The target was an Arm DNA-binding domain-containing protein from Mucilaginibacter, possibly just one domain of it: MKTSQSFGVHFSIKKGREKEDGKTKVYASVTVNKEKVIIALPHFVNAESWDKGRGCVKVRLPEAKESNTYLEQVRFTITTY

The starting binder was a nanobody of 122 residues: QVQLQESGGGLVQAGGSLRLSCAVSGSIFSLINEDWYRQAPGKQRELVASLLRSGATNYADSVKGRFTITRDNAKNTVYLQMNSLKPEDTAVYYCHADSYERRSPYDIEDYWGQGTQVTVSS

The predicted pose of the binder on its target:
Amino acid sequence: MKTSQSFGVHFSIKKGREKEDGKTKVYASVTVNKEKVIIALPHFVNAESWDKGRGCVKVRLPEAKESNTYLEQVRFTITTY
Amino acid sequence: QVQLQESGGGLVQAGGSLRLSCAVSGSIFSLINEDWYRQAPGKQRELVASLLRSGATNYADSVKGRFTITRDNAKNTVYLQMNSLKPEDTAVYYCHADSYERRSPYDIEDYWGQGTQVTVSS
């Protein structure tokens, strides 16, 4: 379905914000045209496992499958509304 | 900008309870979430509890079942109820908030309170 709107979804973390197990929260930055909103997801990841460039958990790690599937589900949910 | 002011710290015997408060003021409409962190001597600061705008919470494993983070929206105050305290909970506790600033080159800004000492004696 074609739309004239532009939008993007970007996932990020902030280092230095971890629990003692090394996990930290993931943020979603959502842009629709020129409006931006940032939300915190109910999803925590190991900060050392994060791929900043891809905005996901490093794909070679055992935890990546579950976490990255969740992130893509979030992206899909946001982009279909 | 956001201002955070903690209160409620102190000395308590093991097994006791304490409630920390964090009054939040300033540009509150840009807030993403509120958190409590702690830092014990010689250790790195660690996230203890997080409260998202959705109402979802997350806790460090060491405090699950004993600590509860809540928010009173009418007072713009965040609480950390700390029960069954252990000497290992001794630390400076910091209130923290994430906010986004539309004009900042950084998407997410951190705001920190001054910290409040919690000391749990055995």
């Amino acid at each position: 379905m074609k739309t004239s709107q532009s939008f993007g979804v970007h996932f990020s973390i902030k280092k230095g914000r971890e629990k003692e197990d090394g996990k930290t929260k993931v943020y979603a930055s959502v842009t629709v045209n020129k409006e931006k909103v940032i939300i915190a997801l109910p999803h925590f990841v190991n900060a050392e496992s994060w791929d900043k460039g891809r905005g996901c958990v490093k794909v070679r790690l055992p935890e990546a499958k579950e976490s990255n599937t969740y992130l893509e589900q979030v992206r899909f949910t946001i982009t279909t509304y | 900008q956001v201002q955070l002011q903690e209160s409620g710290g102190g000395l308590v015997q093991a097994g006791g309870s304490l409630r920390l408060s964090c009054a939040v003021s300033g540009s509150i409409f840009s807030l993403i979430n509120e958190d409590w962190y702690r830092q014990a001597p010689g250790k790195q600061r660690e996230l203890v509890a997080s409260l998202l705008r959705s109402g979802a919470t997350n806790y460090a494993d060491s405090v699950k079942g004993r600590f509860t983070i809540t928010r009173d929206n009418a007072k713009n105050t965040v609480y950390l109820q700390m029960n069954s305290l252990k000497p290992e909970d001794t630390a400076v506790y910091y209130c923290h908030a994430d906010s986004y600033e539309r004009r900042s080159p950084y998407d997410i800004e951190d705001y920190w309170g001054q910290g409040t000492q919690v000391t749990v004696s055995s």

On the target, the site combined strands carrying Lys25, Tyr27, Lys36 to Leu41 and Phe44 with loop residues including Pro42 and a highly charged stretch from Lys14 to Asp21. Numbering runs sequentially along each chain rather than by an antibody scheme, and every mutation was made in the binder. All structures and binding changes here were predicted by a model, not observed. The starting design served as the initial running best.

D107W replaced a CDR3 aspartate that only grazed target Lys36 and Ile38. The variant was predicted to bind far less tightly than the running best. The model could not place it reliably, perhaps because a bulky ring suited this lysine-rich edge less than a small acid did.

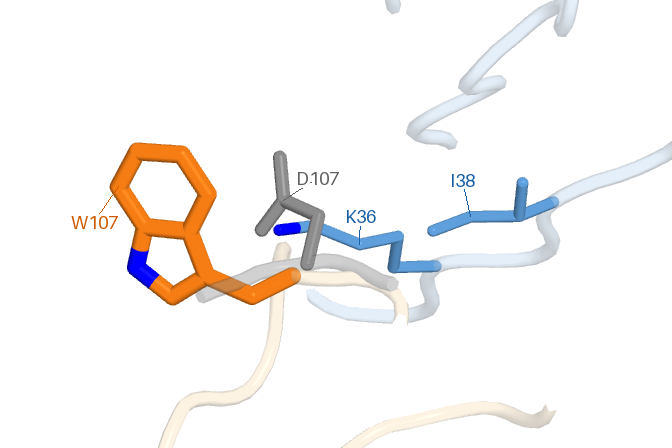
D107W overlaid on the earlier pose near target Lys36 and Ile38, with the old side chain gray, the new one orange and target residues blue. In every panel, a dashed line is a polar contact in that particular model; a bond that most other predictions lack is treated as absent in the text.

D35F/D98Y/Y100L changed two aspartates that formed salt bridges with target Lys25, plus a tyrosine resting on target Ile38. Asp98 also hydrogen-bonded to target Tyr27. Given these mutations, the model expected greatly diminished binding. No dependable pose emerged. Stripping Lys25 of both acidic partners was a plausible cause, though the mutations could not be judged separately.

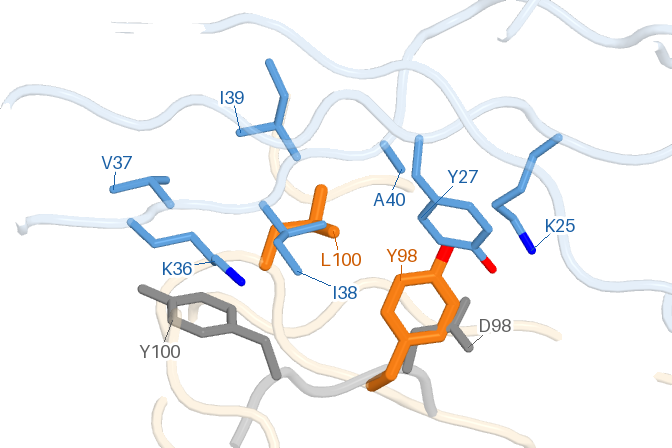
D98Y/Y100L overlaid on the earlier pose, with target Lys25, Tyr27 and Lys36 to Ala40.

S50H enlarged a CDR2 serine in light contact with target Lys25 and Phe44. Versus the running best, it bound far worse in the prediction. Its position on the target became uncertain, suggesting too little room for a ring.

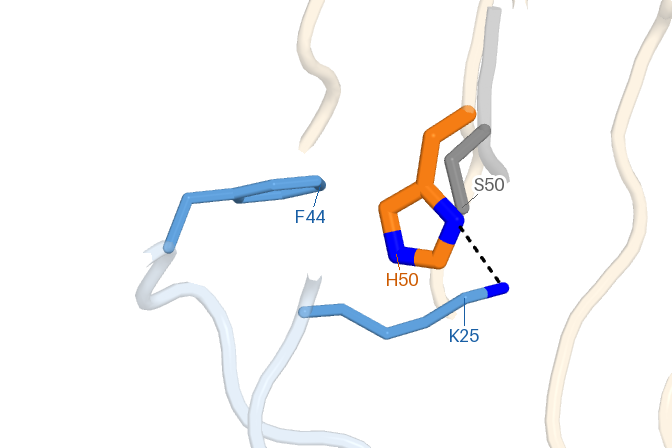
S50H beside target Lys25 and Phe44.

N58M/D98L/D110Q altered Asn58, which hydrogen-bonded to target Lys19 and lay against target Phe44, along with the acids paired with target Lys25 and Arg17. Bearing these substitutions, the binder was expected to hold the target much less strongly. The model found no convincing arrangement, possibly because so many polar partners of basic residues went at once.

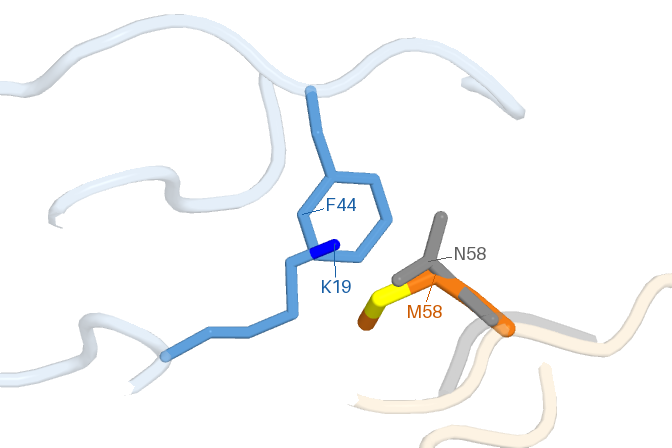
N58M overlaid on the earlier pose, with target Lys19 and Phe44.

Y100Q exchanged the CDR3 tyrosine on target Ile38 for glutamine. Its predicted effect was to improve binding, and it became the running best. Gln100 hydrogen-bonded to the target backbone at Lys36 and Ile38 while packing against Val37 and Ile38. A flexible amide probably suited the strand's exposed backbone groups. Elsewhere, binder Ser50 gained a hydrogen bond to target Lys25, and binder Leu52 settled against the same lysine.

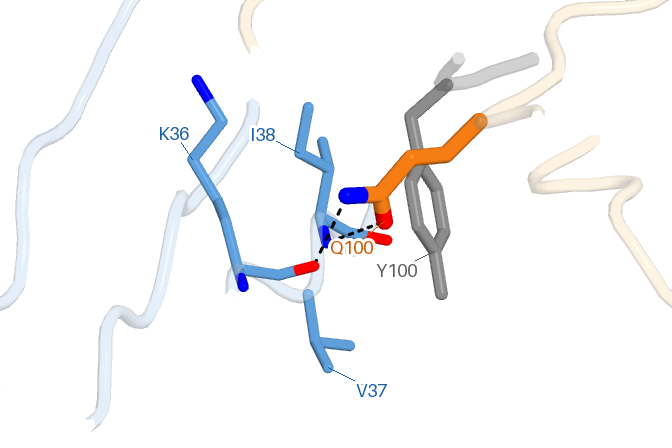
Y100Q with target Lys36, Val37 and Ile38.

A56V enlarged a CDR2 alanine that brushed target Pro42. Adding it was predicted to make binding weaker. Valine did pack against the proline, so the contacts left the decline unexplained.

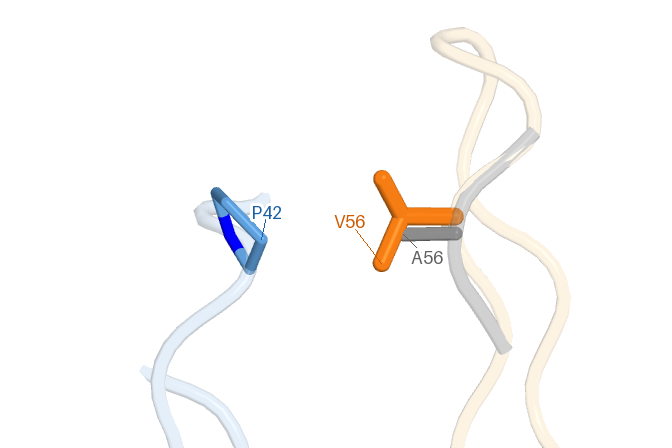
A56V next to target Pro42.

I108M changed a CDR3 isoleucine that lay against target Lys14, Tyr27 and Ile38 and hydrogen-bonded to Lys14 through its backbone. The variant was expected to bind more tightly than the running best and was carried forward. Methionine kept all three packing partners but lost the hydrogen bond, while binder Asp98 gained a salt bridge to target Lys14. An unbranched side chain may have let the loop settle more comfortably.

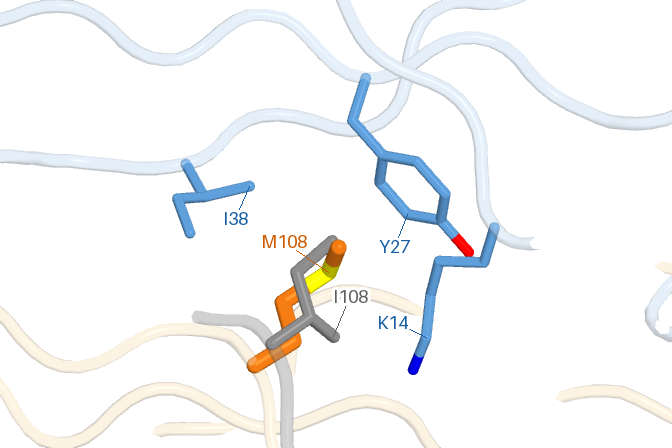
I108M among target Lys14, Tyr27 and Ile38.

I32V/D35L/D98I trimmed a CDR1 isoleucine on target Ile38 and Ala40 and replaced the acids now paired with target Lys25 and Lys14. For this combination, the model expected sharply diminished binding. It produced no trustworthy pose. As before, Asp35 and Asp98 had both given way to hydrophobic residues, which likely left the lysines poorly compensated.

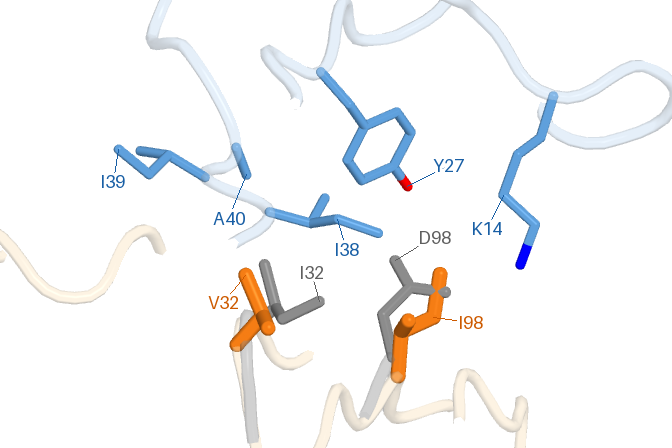
I32V/D98I overlaid on the earlier pose, with target Lys14, Tyr27 and Ile38 to Ala40.

N58D put a charge on the CDR2 residue touching target Lys19 and Phe44. Versus the running best, its modelled binding was far worse. Yet Asp58 formed a salt bridge with Lys19 and kept the Phe44 contact, and binder Asp98 and Asp107 gained contacts too. These did not account for the drop, although shielding a charge from water beside an aromatic ring may have been costly.

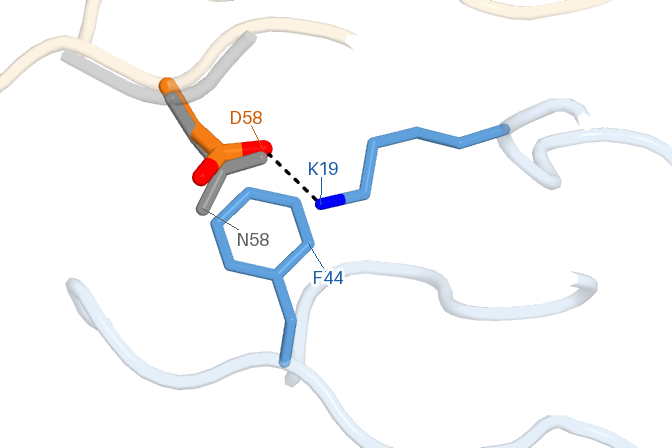
N58D with target Lys19 and Phe44.

P105G removed a CDR3 proline that skimmed target Lys36. With this substitution, the binder's predicted strength was about unchanged, and the running best stayed. Glycine made no lasting target contact, suggesting that the position contributed little.

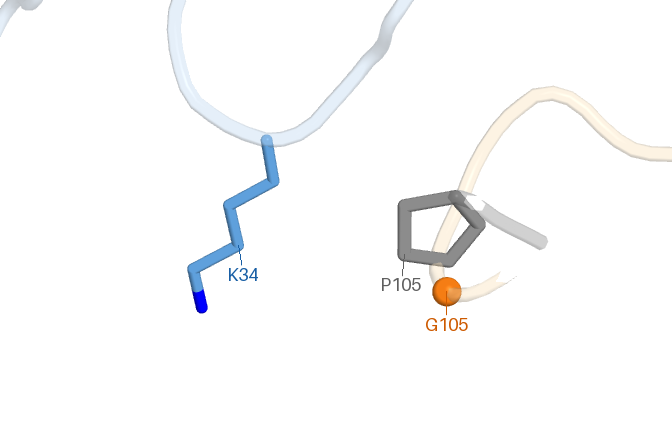
P105G with target Lys34.

I32Y put an aromatic ring in place of the isoleucine on target Ile38 and Ala40. Its computed effect was to reduce binding greatly. The model settled on no clear pose, and tyrosine was probably too large for this spot.

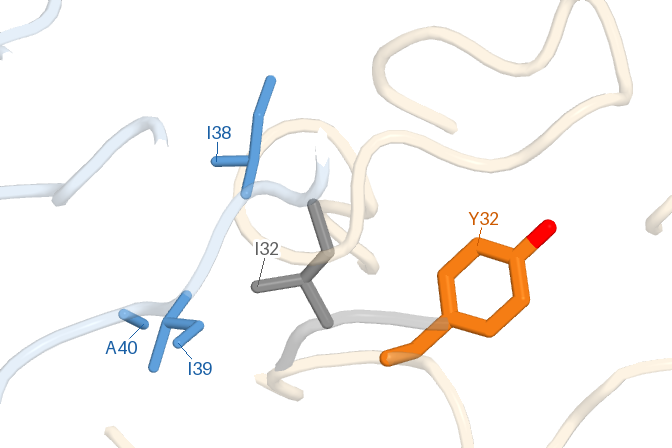
I32Y overlaid on the earlier pose, with target Ile38, Ile39 and Ala40.

S50L/L52I/P105G changed the serine bonded to target Lys25, the leucine spanning target Lys25 and Ala40 to Pro42, and the proline near target Lys36. Adding these was expected to weaken binding. Leu50 packed against Lys25 and Phe44 without the hydrogen bond, Ile52 reached only Ala40 and Pro42, and binder Asp98 switched from target Lys14 to Lys25. Crowding at position 50 would fit the S50H result, but this variant did not isolate it.

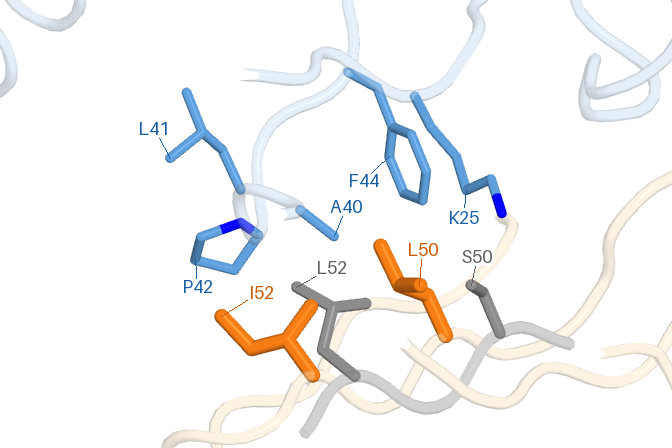
S50L/L52I with target Lys25, Ala40, Leu41, Pro42 and Phe44.

Q100V replaced the glutamine bonded to the target backbone at Lys36 and Ile38. The variant was predicted to bind less tightly than the running best. Valine, short and nonpolar, made no steady contact, supporting the idea that this position needed both reach and hydrogen bonding.

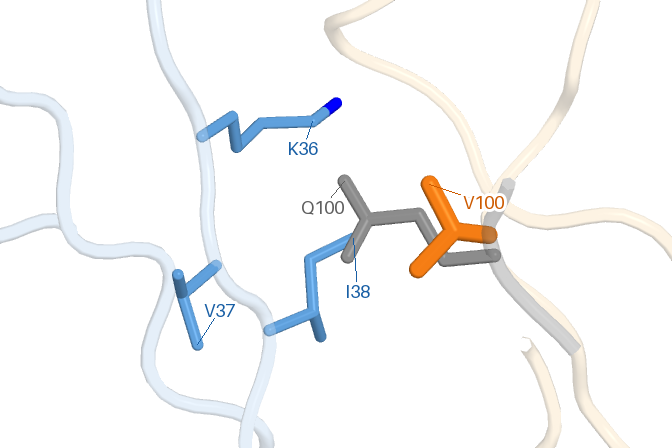
Q100V with target Lys36, Val37 and Ile38.

I32V, this time alone, shortened the side chain on target Ile38 and Ala40. Given this mutation, the model expected diminished binding. Valine touched target Tyr27 and Ile38 to Ala40, so no partner was lost, but it may have filled the space less snugly. Together with I32Y, this pointed to a narrow size preference.

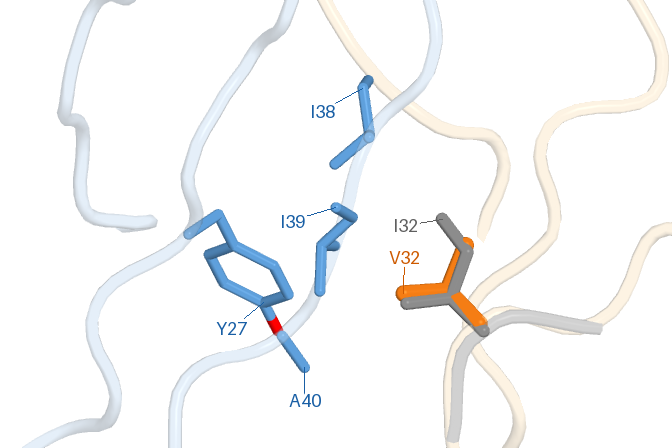
I32V against target Tyr27, Ile38, Ile39 and Ala40.

N33S/L52I/Y59H changed Asn33, which packed against target Lys25 and Ala40, Leu52 on the neighboring patch, and Tyr59, which grazed target Lys19. Versus the running best, the variant was computed to bind better, and all three mutations were kept. Ile52 retained leucine's partners, while Ser33 and His59 touched the target only lightly. Binder Ile32 gained contact with target Tyr27, binder Asp98 moved from target Lys14 to Arg17, and binder Asp110 also let go of Lys14. The smaller serine may have allowed this resettling, but no single mutation could be credited.

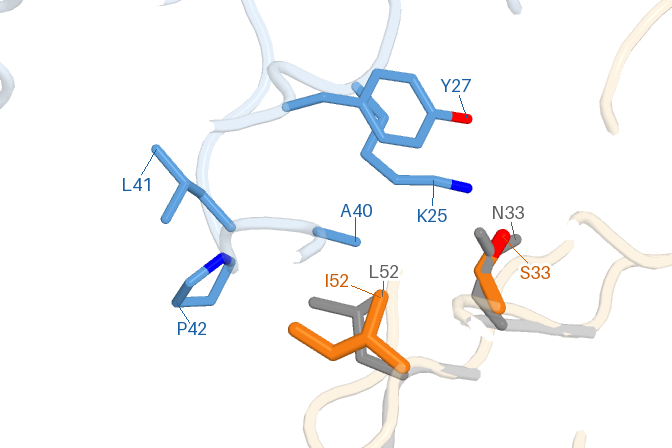
N33S/L52I with target Lys25, Tyr27, Ala40, Leu41 and Pro42.

I52T/N58A/D107L altered the isoleucine on target Lys25 and Ala40 to Pro42, the asparagine bonded to target Lys19, and an aspartate that by now bridged target Lys14 and Lys36. Bearing these substitutions, the binder was predicted to bind much less strongly. Thr52 kept only Ala40, Ala58 only Phe44, and Leu107 merely brushed target Ile38. Binder Asp98 and Asp110 found new lysine partners, apparently too little to offset the combined losses.

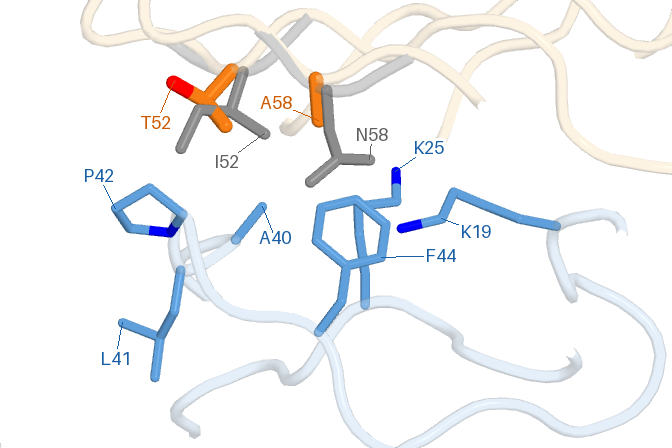
I52T/N58A with target Lys19, Lys25, Ala40, Leu41, Pro42 and Phe44.

The best design overall carried N33S/L52I/Y59H/Y100Q/I108M. It had a confidently modelled interface and was predicted to bind far better than the start: QVQLQESGGGLVQAGGSLRLSCAVSGSIFSLISEDWYRQAPGKQRELVASLIRSGATNHADSVKGRFTITRDNAKNTVYLQMNSLKPEDTAVYYCHADSQERRSPYDMEDYWGQGTQVTVSS

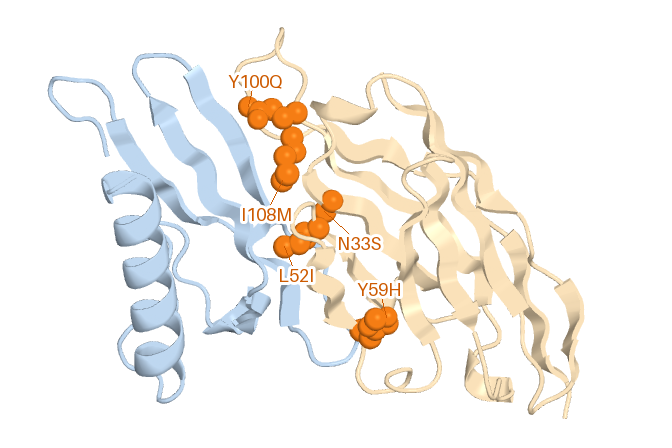
The final complex, with the target pale blue, the binder pale orange and the side chains that differ from the start as orange spheres.

The predictions favored a binder that met this target's basic residues with acids: Asp35 at target Lys25, Asp98 and Asp110 at target Arg17, and Asp107 at target Lys14 and Lys36. Along the target strands, they favored well-fitted nonpolar side chains: isoleucine at binder position 32, methionine at 108, and isoleucine or leucine at 52. Neutral polar residues supplied hydrogen bonds, with Gln100 reaching the target backbone, Ser50 meeting target Lys25 and Asn58 meeting target Lys19. Framework Tyr37, Leu47 and Ser62 also held the target's charged loop, though they were never varied.

The changes to avoid, by the same predictions, were rings at binder positions 32, 50 and 107, valine at 32, 56 or 100, and an acid at 58. Every variant that removed one of the four paired aspartates was predicted to bind far worse, though most carried other mutations too.